Minibinder variants against a DinB-like domain-containing protein from Bacteroidota

The binder covered a surface of this DinB-like protein where helices rich in tyrosine and histidine met several loops. The starting design, a 77-residue minibinder, reached it mainly through its first and fourth helices and the loop following the first.

Target sequence: MKRHVITKNEYHDYYNTYLEKVPDSISLHEGFKTGKDEVLQFFRSIPIEKQNFAYAEGKWTIKEVFQHLIDTERIFLYRCFRLGRKDNSALAGFNQDDYIMTSNANSKSITLLLEEFTTTRDSFMVLLKTLNETDLEFIGTASNAPISPRALAFINLGHYLWHIDIVKERYL

Starting binder: MSTLDLRKAKSVSEYLEAFAYLALDGQLTEAQGRAIIRSDPELRRLGRKLDRGEATEAELREFDRLFIRAHFEHARV

All structures and outcomes were computed, not measured. Each variant was made from, and compared with, the best design so far, called the template. All replacements were in the binder.

Variant 1. The replacement p.Leu24Thr changed a loop leucine that lay against target Tyr15, Tyr18, Phe76 and His159. Predicted affinity decreased relative to the template. The model could not place this variant reliably; the smaller, polar threonine probably suited the aromatic pocket poorly.

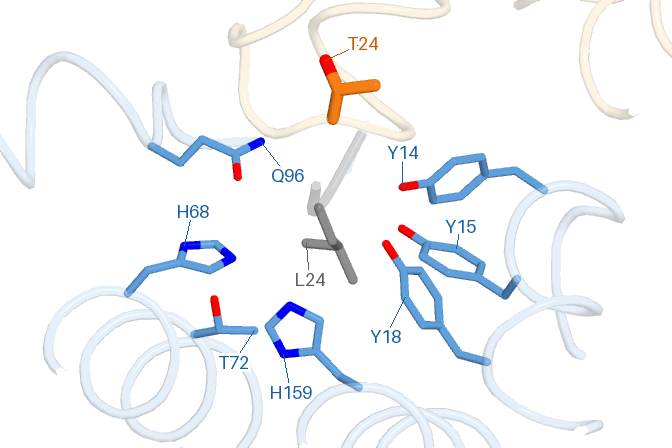
The p.Leu24Thr variant laid onto the template's pose, with the old side chain gray, the new one orange and target residues, including Tyr15, Tyr18 and His159, blue. Dashes in these pictures mark polar contacts in a single prediction; the text follows the consensus of the predictions, so the two can differ.

Variant 2. In the first helix, p.Leu22Met replaced a leucine touching target His12, Tyr14 and Tyr15. Binding was expected to be on par with the template's. Methionine, also hydrophobic, kept those contacts and reached target Ser143, apparently doing much the same job. It was not carried forward.

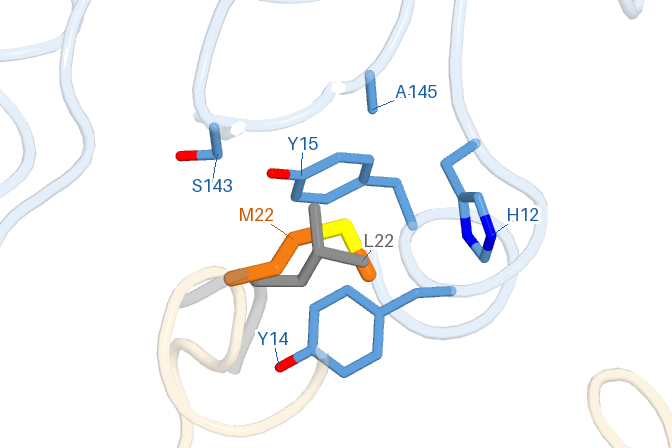
The p.Leu22Met site with target His12, Tyr14, Tyr15 and Ser143.

Variant 3. The loop replacements p.Ala23Ile and p.Asp25Leu came together. The alanine's backbone had hydrogen-bonded to target Gln96, while the aspartate had bonded to target Tyr14 and touched Trp162. The prediction flagged affinity as down, and no dependable pose emerged. Added bulk or the lost carboxylate could have been responsible.

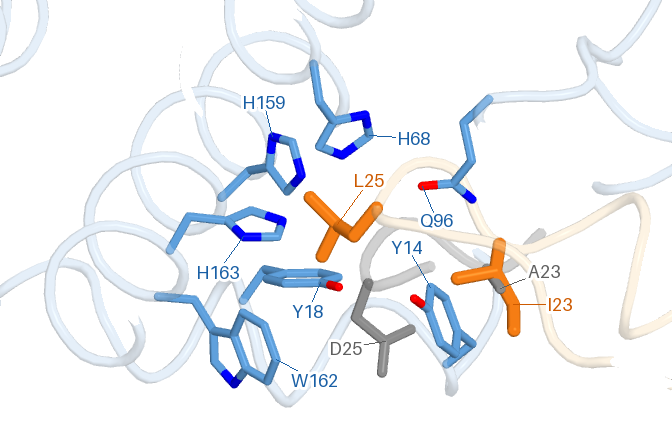
The p.Ala23Ile and p.Asp25Leu variant laid onto the template's pose, with target Tyr14, Gln96 and Trp162.

Variant 4. Here p.Arg7Phe changed a loop arginine that grazed target Pro146, and p.Leu24Ile changed the leucine in the aromatic pocket. The variant was predicted to associate far more readily and became the template. Binder Phe7 met target His12, while binder Ile24 lay against target Tyr14, Tyr18, Phe76 and His159. Better nonpolar packing was a plausible cause, but neither replacement was tested alone.

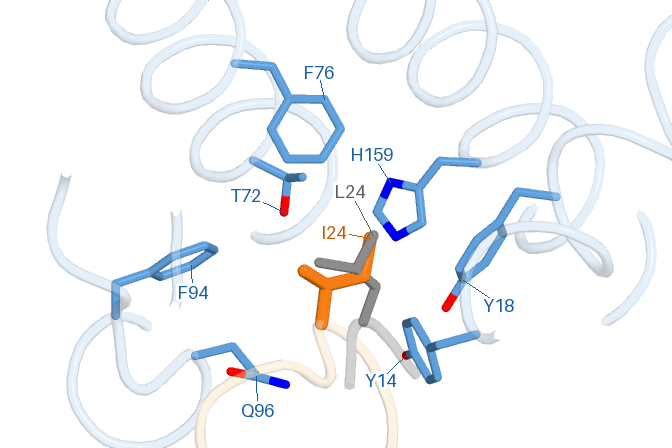
The p.Leu24Ile site with target Tyr14, Tyr18, Phe76 and His159.

Variant 5. This paired p.Leu4Ile, in a loop whose backbone bonded to target Asn144, with p.His71Tyr, where the fourth helix brushed target Tyr14. Predicted affinity increased, and both were carried forward. Binder Ile4 only skimmed target Asn144, whereas binder Tyr71 settled against target Tyr14. That aromatic contact may have helped, though its effect was not isolated.

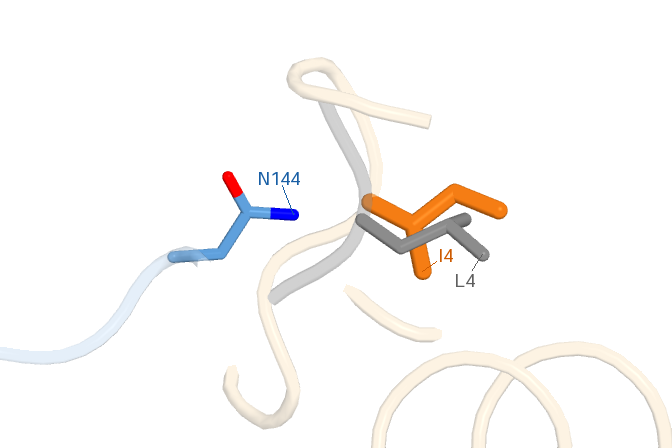
The p.Leu4Ile site with target Asn144.

Variant 6. In the first helix, p.Phe19Leu removed a ring that rested on target Tyr14. Binding was expected to be far weaker than the template's. No trustworthy pose was found, suggesting that leucine could not supply the ring's broad contact or its support of the binder's fold.

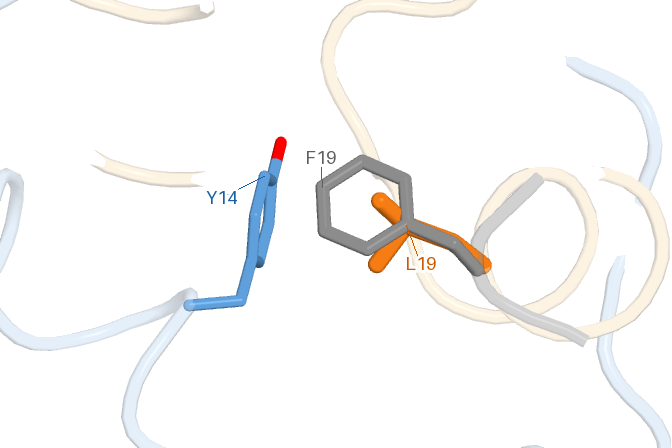
The p.Phe19Leu site with target Tyr14.

Variant 7. Near the amino terminus, p.Thr3Asn changed a loop threonine that scarcely reached target Asn144. Computed affinity went down. The asparagine found no steady partner, and the binder's opposite end traded backbone bonds with target Arg170 for contacts with target Tyr55, Trp162 and His163. These distant shifts offered no clear explanation.

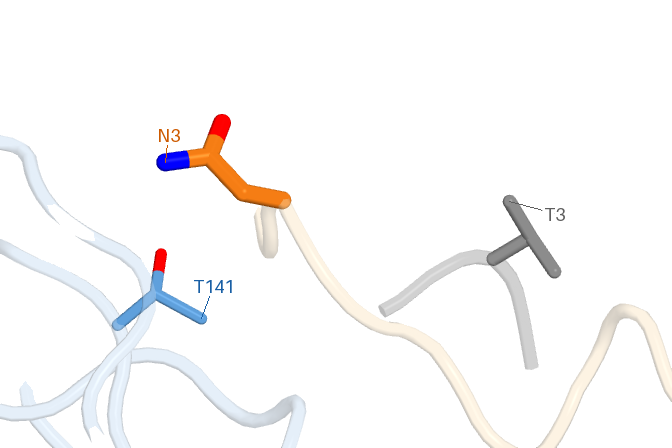
The p.Thr3Asn site with target Thr141, the template laid onto the variant's pose.

Variant 8. The replacement p.Phe72His altered a fourth-helix ring lying on target Tyr14, Thr17 and Tyr18, while p.Arg76Val altered a tail residue whose backbone bonded to target Arg170. The variant was predicted to associate far less readily. Histidine kept the ring's neighbours and hydrogen-bonded to target Thr17; valine merely grazed target Lys59. A more polar ring may have suited this patch poorly, although bonds to target Gly93 and Gln96 also disappeared.

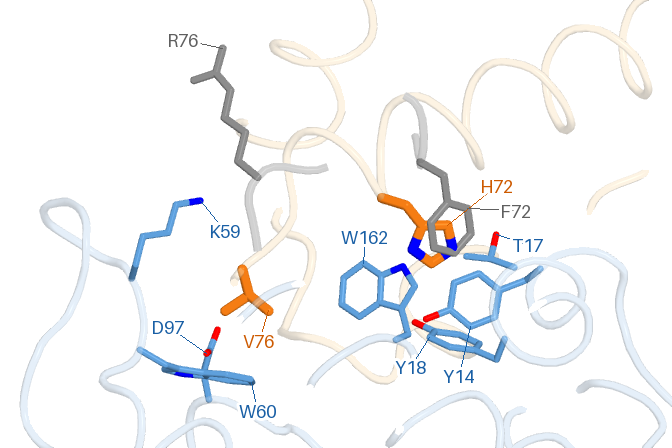
The p.Phe72His and p.Arg76Val sites with target Tyr14, Thr17, Tyr18 and Lys59.

Variant 9. Here p.Leu6Thr changed a loop leucine touching target His12, and p.Tyr21Leu changed a first-helix tyrosine spanning target Ala92, Gly93, Ser143 and Asn144. Predicted affinity decreased. Threonine hydrogen-bonded to target His12, which lost its contacts with binder Phe7 and Asp64, and binder Leu21 kept only a backbone bond to target Ser143. Lost packing at either site could have accounted for the decline.

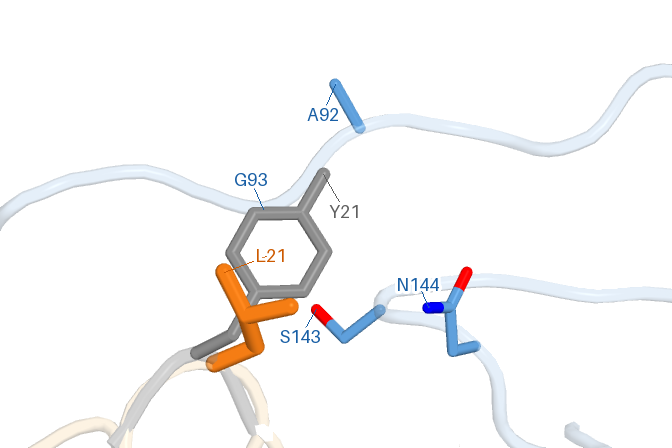
The p.Tyr21Leu site with target Ala92, Gly93, Ser143 and Asn144.

Variant 10. The loop replacements p.Ser2Tyr and p.Gly26Gln changed a serine that brushed target Asn144 and a glycine whose backbone bonded to target Gln96. Binding was expected to be weaker than the template's. Tyrosine made no lasting contact, while glutamine reached target Gly58 and Trp60 but lost the glycine's bond. The loop may have needed glycine's backbone freedom, though the two effects were not separated.

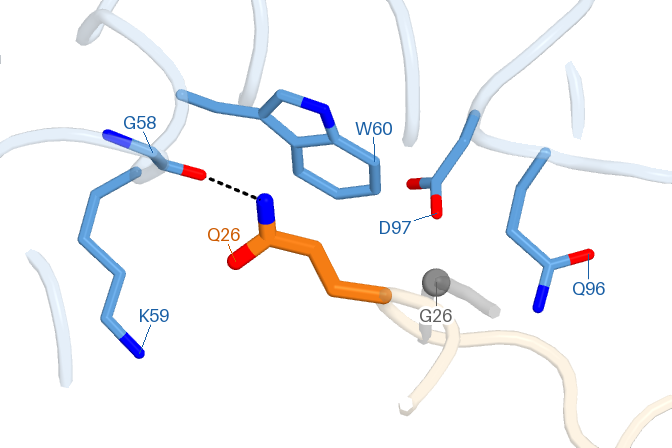
The p.Gly26Gln site with target Gly58, Trp60 and Gln96.

Variant 11. This combined p.Ser2Phe, at the serine beside target Asn144, with p.Arg76Val, at the arginine bonded through its backbone to target Arg170. Computed affinity stayed flat, and the template was retained. Phenylalanine hardly touched the target, and valine had no steady contact. Both positions seemed peripheral, making p.Phe72His the likelier cause of the loss in variant 8.

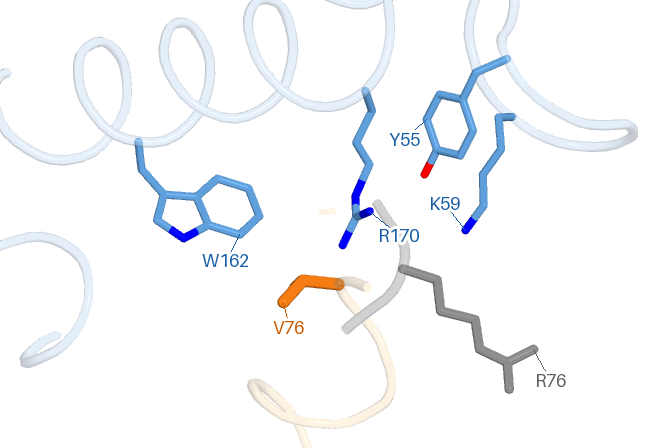
The p.Arg76Val site with target Tyr55, Lys59, Trp162 and Arg170.

Variant 12. The replacement p.Leu22Ala shortened the side chain covering target His12, Tyr14 and Tyr15, while p.Ile24Leu restored the original residue in the aromatic pocket. The variant was predicted to associate far less readily, and its placement was uncertain. Alanine probably left a gap, and the reversion may have undone some of the earlier gain.

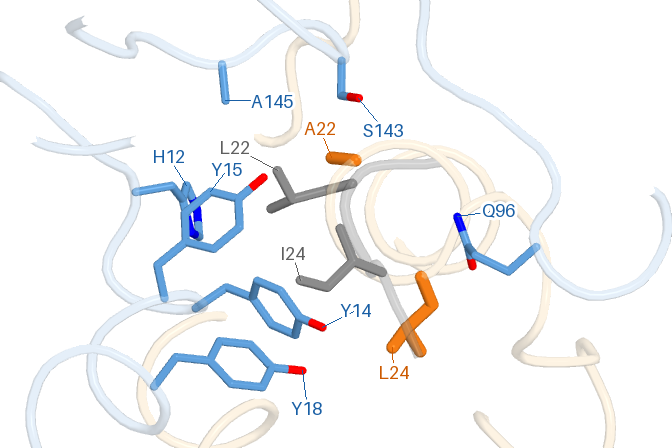
The p.Leu22Ala and p.Ile24Leu variant laid onto the template's pose, with target His12, Tyr14, Tyr15 and Tyr18.

Variant 13. Here p.Tyr21Thr removed the ring that bridged two target loops and hydrogen-bonded to the backbone of target Gly93; p.Arg76Phe changed the tail residue bonded to target Arg170. Predicted affinity decreased sharply. Threonine retained only the backbone bond to target Ser143, and phenylalanine skimmed target Lys59. Since the arginine had seemed dispensable, the missing tyrosine was the likelier cause.

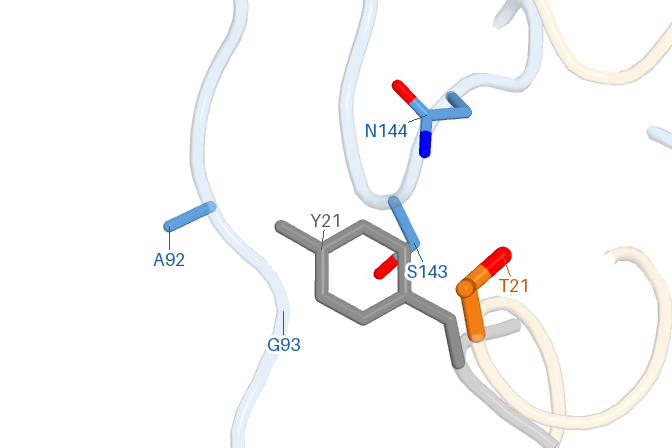
The p.Tyr21Thr site with target Ala92, Gly93, Ser143 and Asn144.

Variant 14. The single replacement p.Leu6Val shortened the loop residue resting on target His12. Binding was expected to be stronger, and this variant became the template. Valine kept that contact, while distant binder Val77 gained packing against target Trp162 and Ile166. The smaller nonpolar side chain may have let the binder seat better.

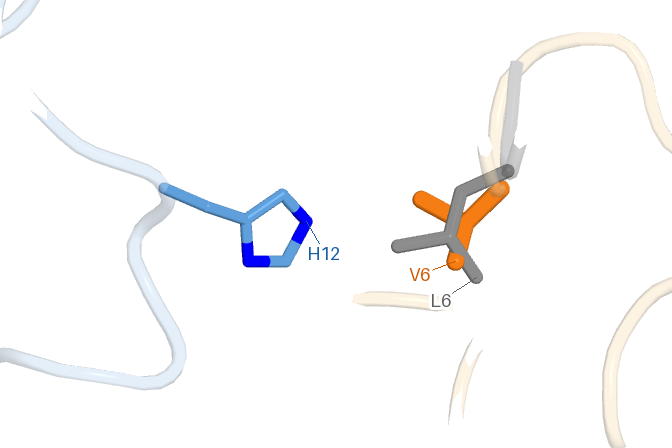
The p.Leu6Val site with target His12.

Variant 15. This joined p.Thr3Asn, at the fringe of target Asn144, with p.Tyr21Gln, at the ring lying across target Gly93, Ser143 and Asn144. The prediction marked affinity as down. Asparagine remained marginal, and glutamine kept only the backbone bond to target Ser143. Polarity apparently could not substitute for the ring, although p.Thr3Asn had also been unfavorable alone.

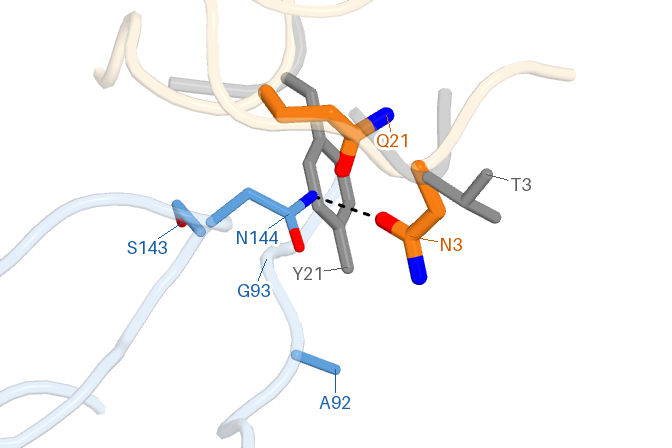
The p.Tyr21Gln and p.Thr3Asn sites with target Gly93, Ser143 and Asn144.

Variant 16. The replacements p.Thr3Asn and p.Asp5Asn changed two loop residues in glancing contact with target Asn144. The variant was predicted to associate about as readily as the template and was not adopted. Binder Asn3 stayed marginal, while binder Asn5 hydrogen-bonded to the backbone of target Asn144, perhaps offsetting a cost of p.Thr3Asn.

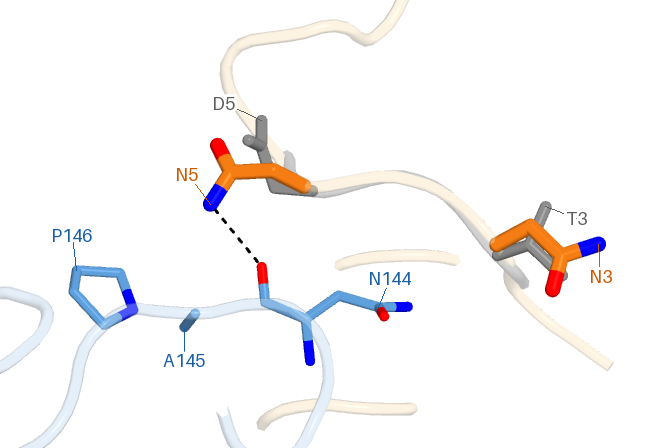
The p.Asp5Asn and p.Thr3Asn sites with target Asn144, Ala145 and Pro146.

The best design was variant 14, carrying p.Leu4Ile, p.Leu6Val, p.Arg7Phe, p.Leu24Ile and p.His71Tyr. Its interface was modelled with confidence, and its predicted binding was far better than the starting design's.

Final binder: MSTIDVFKAKSVSEYLEAFAYLAIDGQLTEAQGRAIIRSDPELRRLGRKLDRGEATEAELREFDRLFIRAYFEHARV

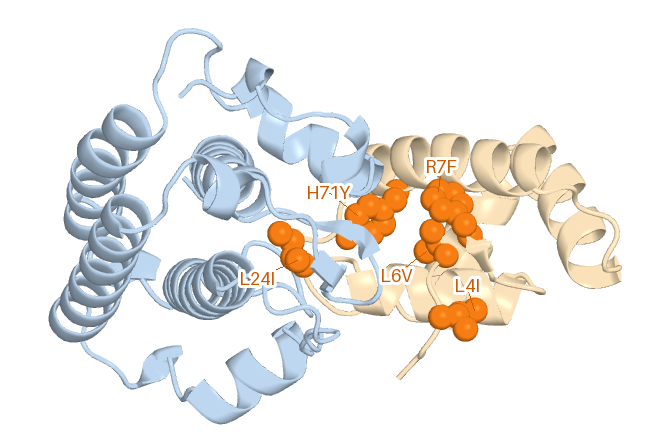
The final complex, with the target pale blue, the binder pale orange and side chains that differ from the start as orange spheres.

Overall, the predictions favored nonpolar and aromatic cover over target His12, Tyr14, Tyr15 and Tyr18. On the binder, that meant isoleucine at position 24, leucine or methionine at 22, phenylalanine at 19 and 72, and valine at 6. Binder Phe7 and Tyr71 extended this cover, though each arrived with another replacement. Binder Tyr21 bridged the target loops bearing Gly93 and Ser143, which no substitute tried there did.

The favored binder loop also kept Ala23 and Gly26, whose backbones bonded to target Gln96, and Asp25, which in the final model hydrogen-bonded to target Tyr18, His68, His159 and His163. The predictions went against variants that crowded this loop, removed the rings at binder positions 19 or 21, or put smaller or more polar residues at 22, 24 or 72. Variants with hydrophobic side chains at binder positions 2 and 76 brought no predicted gain.